The target was a CpXC domain-containing protein from a Bacillota bacterium.

Target sequence: MSTCITKEISCPECGAVNRVDLWPGMDRREKPLLRKKVLEESLFYWVCPHCGYRALMEYPCVYHDRDLGFLLCLLPEGTGDVPERLPPLPEKLRLRLVTTPAQMKEKVLLFESGYDDVAMELVKYSLTQLVVEKWHIPSATAYFTKADEKEIEFAFFRPGQTRPVLQRTRMKAYRQAREILKLLHYHDGKGFVAVDMALAAELFEQFRHLEQEDE

Starting nanobody, numbered sequentially along the chain: QVQLQESGGGLVQAGDSLRLSCAASGRGYRTILMGWFRQAPGKEREFVAASGRKTVYADSVKGRFTISRNNAKNTVYLQMNSLKPEDTAVYYCVALMIPRGRPLNLLDIEDYWGQGTQVTVSS

Co-folded model of the target and the binder:
């Protein structure tokens, strides 16, 4: 079920009043063009038609893909709670909470490619540990971009930078992550689950505690 | 190089017991976990049991199978009791290893598999 709200906003640069369409609810089957906007990151990106001022306009919304069985809730930091009014949910629906449009895009790419996002987050976590060590930086932000039978590609951003550096690792790592999740008896928690680096770190620590002691 | 040596398979009757063993060897690596997978004809390979700091079992074998280790020999054992025809499969020993001197990271893990040993449970 897709919903549209039109709001008037004032450009912070020039003061011009503009009407902008917001999409609190998106259904991929009903509105396939919204998928394109999510993947292009244009849905939340506003350009003032009078002066060209550009801004990221994040707002709470949901994205439903009925065919692949997932529901994403985007809840930008400081903008409220999980939406209360949802349609009746199928029993096999993956519920995910994300806080940025880039994370929403990543989940769509992951699920459309047929990958387990929890397993992939473990791969991302492990690769990030190696990348930050190699680059001598305290942290990096990374996003899954694509994979094939041999390799997985992630886009890595250094702190404060907007241009990514691509990093690749072997698909074997994803298969190993899938087996680790089985070993841990991992199951999604109830409700919307944040599948992020904090969850990956927690799961990796659980795996570390299974490791036999050094001899 | 890493080598896994499995033993203990065979043909038994339903209700019987069987014990599998697997010894791992390899210079320059340390073992993270050892365990067993199985593959029945026409089915995907499935997890059976793993032994590390503690043991983990697939639901289908809990209470019937017991995994144990001899750390000095780097050997894992699978005691299979109350065998059923659906336990018929090729059983593979698996060791997860990393190079010595490395902290645990998923990307450094290498999995090594035995050749497999046939277990056949007749009805």
């Amino acid at each position: 079920m897709s919903t549209c709200i039109t709001k008037e906003i004032s450009c912070p640069e020039c003061g011009a009043v503009n009407r902008v369409d917001l999409w609190p609810g998106m259904d991929r089957r009903e509105k396939p063009l919204l998928r394109k906007k999510v993947l292009e990151e244009s849905l939340f990106y506003w350009v003032c038609p009078h002066c060209g001022y550009r801004a990221l306009m994040e707002y709470p919304c949901v994205y439903h893909d009925r065919d692949l069985g997932f529901l994403l809730c985007l809840l930008p930091e400081g903008t409220g709670d999980v939406p209360e009014r949802l349609p009746p949910l199928p029993e096999k629906l993956r519920l995910r909470l994300v806080t940025t449009p880039a994370q929403m895009k990543e989940k769509v790419l992951l699920f459309e490619s047929g990958y387990d996002d929890v397993a992939m987050e473990l791969v991302k976590y492990s690769l990030t540990q190696l990348v930050v060590e190699k680059w001598h930086i305290p942290s990096a932000t990374a996003y899954f971009t694509k994979a094939d039978e041999k390799e997985i590609e992630f886009a890595f951003f250094r702190p404060g930078q907007t241009r990514p550096v691509l990093q690749r690792t072997r698909m074997k790592a994803y298969r190993q992550a899938r087996e680790i999740l089985k070993l841990l008896h991992y199951h999604d928690g109830k409700g919307f689950v944040a599948v992020d680096m904090a969850l990956a770190a927690e799961l990796f620590e659980q795996f570390r505690h299974l490791e036999q002691e050094d001899e | 190089q890493v080598q896994l040596q499995e033993s203990g398979g065979g043909l038994v009757q339903a209700g019987d017991s069987l014990r599998l063993s697997c010894a791992a060897s390899g210079r320059g690596y340390r073992t993270i976990l050892m365990g067993w997978f199985r593959q029945a004809p026409g089915k995907e390979r499935e997890f059976v049991a793993a032994s590390g700091r503690k043991t983990v079992y697939a639901d289908s074998v809990k209470g019937r199978f017991t995994i144990s280790r001899n750390n000095a020999k780097n050997t894992v054992y699978l005691q299979m009791n109350s065998l059923k025809p659906e336990d018929t499969a090729v059983y593979y020993c698996v060791a997860l290893m990393i190079p010595r001197g490395r902290p645990l990271n998923l990307l450094d893990i290498e999995d090594y598999w035995g050749q497999g040993t046939q277990v056949t449970v007749s009805s």

Every structure and binding outcome here came from computation, and none was measured.

## Round 1: L33I

We begin in CDR1, where the binder's L33 rested against target F207 and L210. Predicted binding under L33I was impaired, so leucine stayed. Isoleucine reached the same residues, leaving the contacts with little to explain the loss; perhaps its branch near the backbone fitted less comfortably.

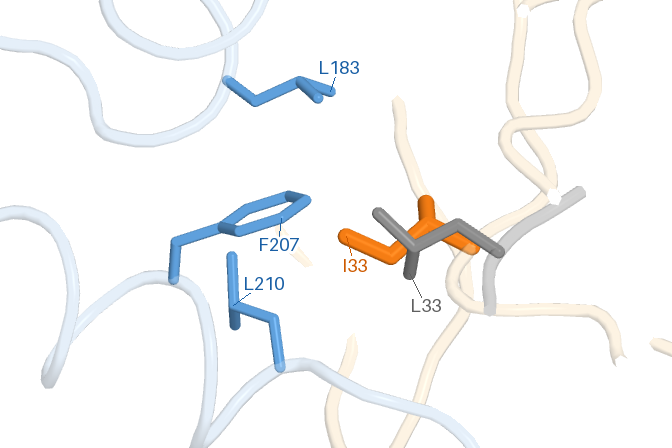
L33I beside target L183, F207 and L210, with the old side chain gray, the new one orange and target residues blue. These views use one predicted model apiece and draw its polar contacts as dashes; the text goes by what most predictions agree on, which may be fewer bonds.

## Round 2: V56A

In CDR2, V56 only grazed target L183, H185 and L210. Following V56A, the modelled complex showed greatly impaired binding, and the edit was dropped. Both position 56 and the binder's L33 lost touch with target L210, suggesting that valine helped support this hydrophobic patch.

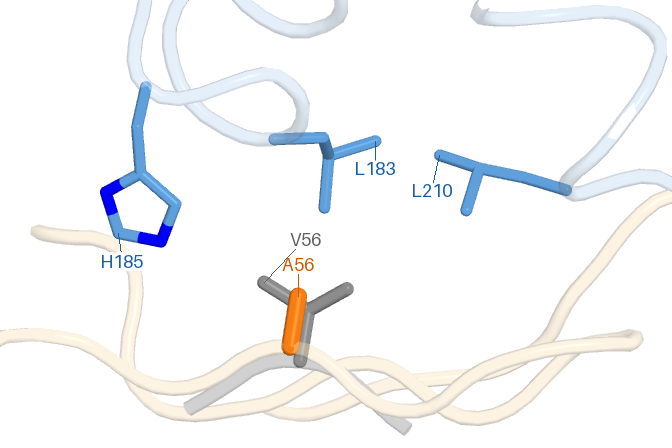
V56A with target L183, H185 and L210.

## Round 3: D111S

In CDR3, D111 formed a salt bridge with target K172. Grafting D111S onto the parent sequence left its predicted grip about the same, and it was not adopted. Serine hydrogen-bonded to target Q176 instead, so the salt bridge appeared replaceable.

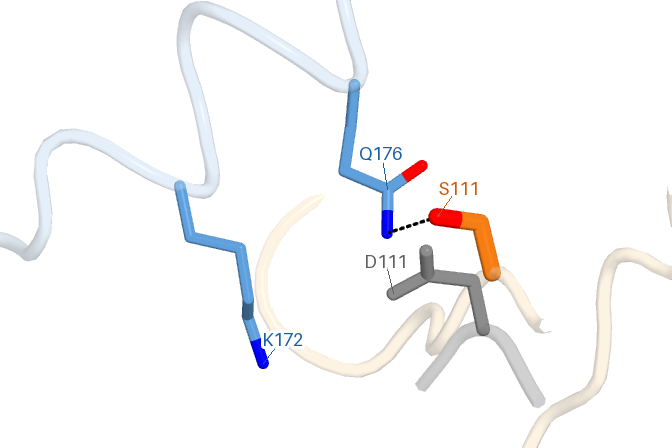
D111S with target K172 and Q176.

## Round 4: T31I

Back in CDR1, T31 touched target Q212 and hydrogen-bonded to it through the backbone. The T31I variant's predicted engagement remained roughly steady, and threonine stayed. Isoleucine kept the contact without the hydrogen bond, while elsewhere salt bridges were exchanged, so the changes may have cancelled out.

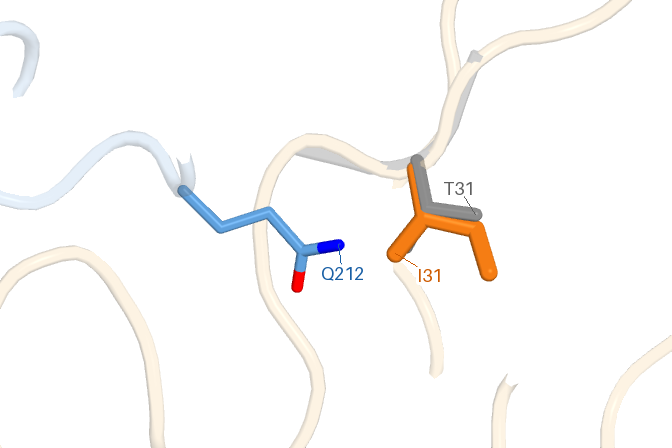
T31I beside target Q212.

## Round 5: L107F

The CDR3 residue L107 nestled among target S126, L127, L130 and T169. Computed binding under L107F was impaired, and the edit was discarded. Phenylalanine added target A173, but the binder's N105 lost its hydrogen bond to the backbone of target S126. The ring probably displaced the neighboring part of the loop.

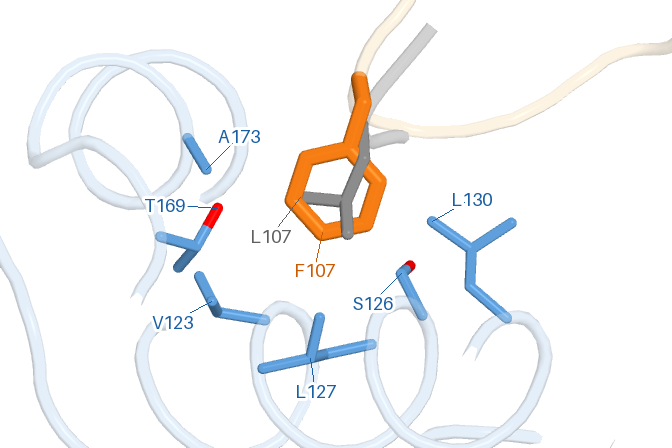
L107F among target S126, L127, L130, T169 and A173.

## Round 6: L106Y+L107F

This round paired L107F with an edit at L106, which lay against target V123, A173, Q176 and A177. Following L106Y+L107F, the complex showed severely impaired binding in the model, and both leucines stayed. No reliable bound arrangement emerged. Two aromatic rings likely overfilled the space between the target's helices, though tyrosine was never tested alone.

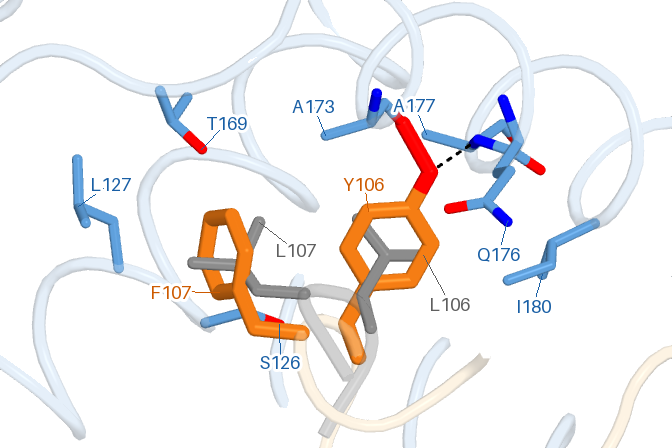
L106Y+L107F near target S126, L127, A173, Q176 and A177.

## Round 7: D108Y

Next along CDR3, D108 had no consistent contact with the target. Grafting D108Y onto the parent sequence improved its predicted grip, and the edit was carried forward. Tyrosine leaned against target L130, plausibly covering a hydrophobic surface that suited a ring better than a carboxylate.

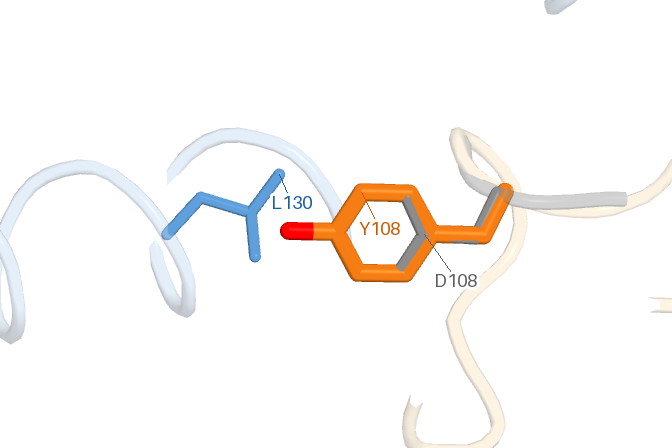
D108Y beside target L130.

## Round 8: R53K

In CDR2, R53 made a salt bridge with target E213 and hydrogen bonds to the backbones of target L210 and E211. The R53K variant's modelled engagement remained about steady, so arginine stayed. Lysine gave up E213 and E211 but lay against L210 and kept the backbone-to-backbone bond, which may have mattered more.

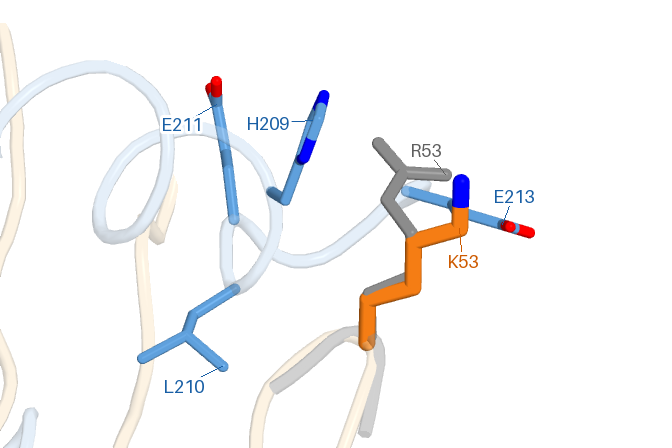
R53K with target L210, E211 and E213.

## Round 9: N105W

The CDR3 residue N105 touched target S126 and L130 and hydrogen-bonded to the S126 backbone. Predicted binding under N105W was severely impaired, and the edit was rejected. The model could not place the binder with confidence. Tryptophan was probably too bulky to reproduce the small amide's close polar fit.

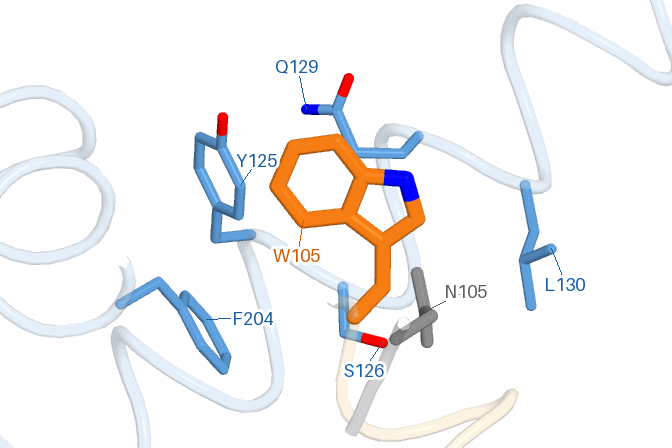
N105W near target S126, Q129 and L130.

## Round 10: I32M+R53K

Here R53K returned with an edit in CDR1, where I32 touched target E211 and shared a backbone hydrogen bond with target Q212. Following I32M+R53K, computed binding was essentially unchanged, and neither edit was kept. Methionine preserved those interactions and also reached target F207 and L210, while lysine behaved as before. Extra contact did not evidently pay, perhaps because of methionine's flexibility.

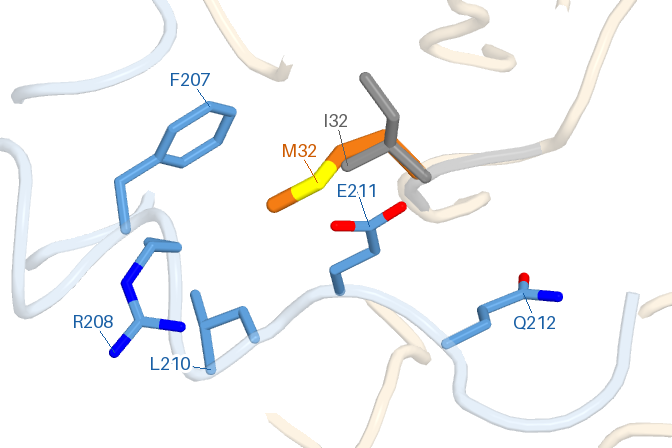
I32M with target F207, L210, E211 and Q212.

## Round 11: P99R+P103R

Neither of the CDR3 prolines P99 and P103 touched the target consistently. Grafting P99R+P103R onto the parent sequence improved its predicted grip, and both edits joined D108Y. R103 formed a salt bridge with target E133, while R99 found no regular partner. That bridge was a plausible cause, but removing prolines could also have relaxed the loop, and neither edit was tested separately.

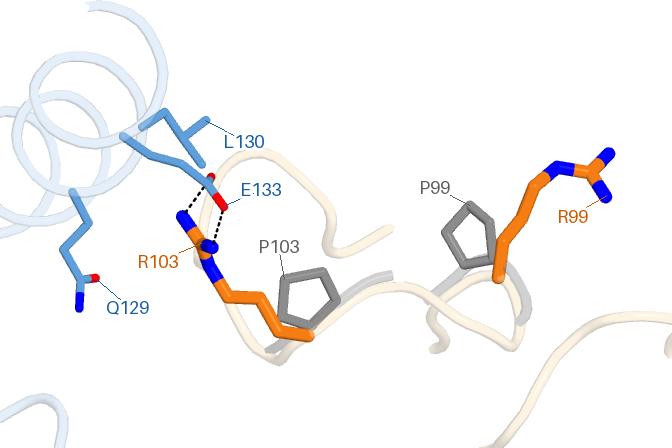
P99R+P103R with target Q129, L130 and E133.

## Round 12: D111L

By now, D111 had a hydrogen bond to target Q176 as well as its salt bridge with target K172. The D111L variant's predicted engagement intensified, and it became the parent sequence. Leucine lay against target Q176 and E179, its backbone bonding to Q176, and the binder's L96 and L106 gained contact with target I180. Since serine had made little difference earlier, nonpolar packing seemed a better explanation than removing the charge.

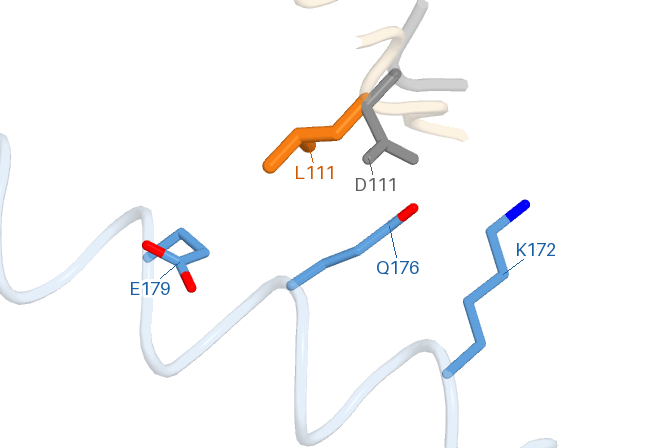
D111L with target K172, Q176 and E179.

## Round 13: L107F

The L107F edit came up again in the updated parent sequence, where L107 sat against target S126, L127 and L130. Modelled binding under L107F was greatly impaired, so leucine remained. The binder shifted, phenylalanine ended up at target R208, and the binder's I32 lost its backbone bond to target Q212. Once more, the site appeared to accommodate a ring poorly.

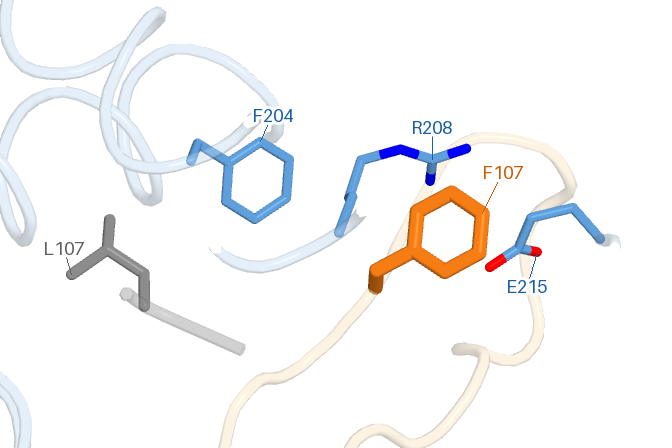
L107F with target F204, R208 and E215, the old binder overlaid on the new pose.

## Round 14: L107T

This edit put a smaller, polar residue in leucine's place against target S126, L127 and L130. Following L107T, the complex showed severely impaired predicted binding, and the edit was dropped. No dependable binding position emerged. Threonine likely left the hydrophobic site underfilled, which, together with the phenylalanine results, pointed to a need for leucine's size and shape.

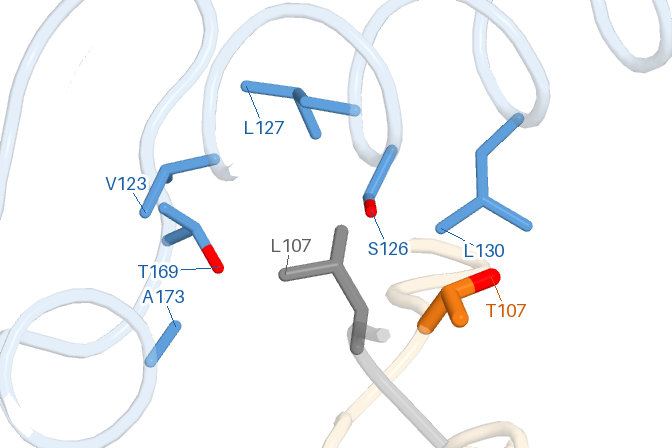
L107T near target S126, L127 and L130.

## Round 15: L96N

At the base of CDR3, L96 touched target I180 and F207. Grafting L96N onto the parent sequence greatly loosened its computed grip, and leucine stayed. Asparagine made no lasting contact, and the binder's framework residues F37, R45 and F47 lost target K182. A polar amide probably could not fill this hydrophobic junction, unsettling the surface beside it.

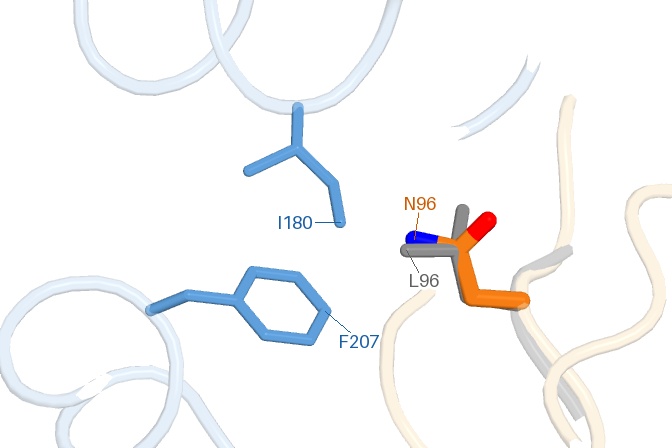
L96N with target I180 and F207.

## Round 16: L111F

The binder's L111 rested on target Q176 and E179, with a backbone hydrogen bond to Q176. The L111F variant's predicted engagement remained about steady, so the parent sequence was retained. Phenylalanine reached target I180, but it lost the hydrogen bond and the binder's L96 lost I180, suggesting an even trade.

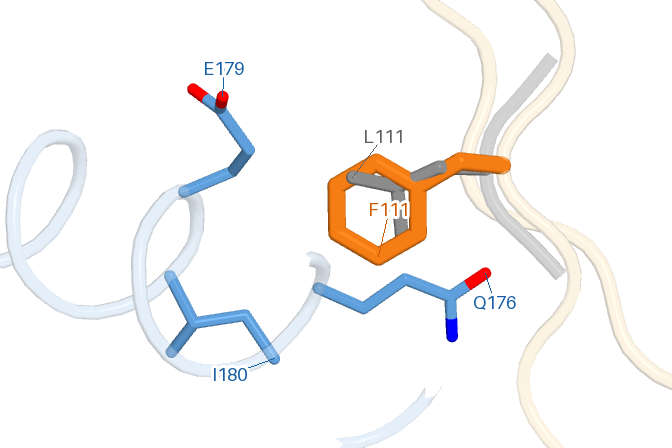
L111F with target Q176, E179 and I180.

## What the predictions favored

The best design carried P99R+P103R+D108Y+D111L, all in CDR3. Its predicted binding was far better than that of the starting nanobody, and its interface was modelled with confidence.

Final sequence: QVQLQESGGGLVQAGDSLRLSCAASGRGYRTILMGWFRQAPGKEREFVAASGRKTVYADSVKGRFTISRNNAKNTVYLQMNSLKPEDTAVYYCVALMIRRGRRLNLLYIELYWGQGTQVTVSS

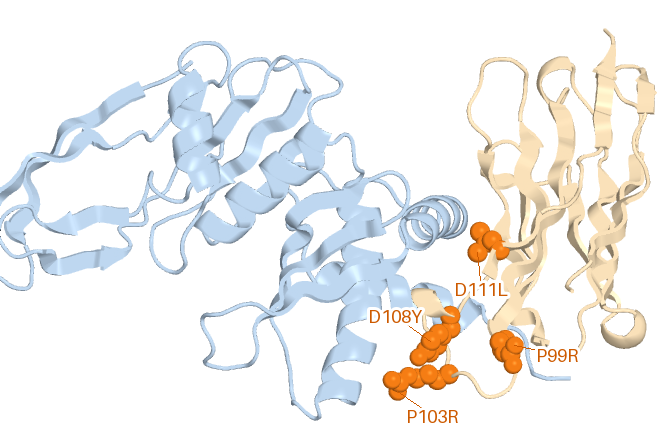
The whole final complex, with the target pale blue, the binder pale orange and side chains that differ from the start as orange spheres.

Above all, the predictions favored a closely fitted hydrophobic CDR3 against the target's helices. That meant leucine at binder position 96 against I180 and F207, at 106 against V123, A173 and A177, and at 107 against L127 and L130. Beside them, the small polar N105 held the target's S126 backbone. Outside CDR3, leucine at 33 and valine at 56 were preferred near target L183 and L210.

The predicted gains came from around that core: tyrosine at 108 over target L130, leucine at 111 along target Q176 and E179 (where phenylalanine did about as well), and the arginine pair at 99 and 103, with the latter reaching target E133. Binder positions 31, 32 and 53 tolerated the edits tried.

The models argued against large rings at 105 and 107, alone or with another at 106, against small polar residues at 96 and 107, and against trimming 56 or swapping 33 to isoleucine. They favored preserving the core's fit and adding complementary side chains at its edges.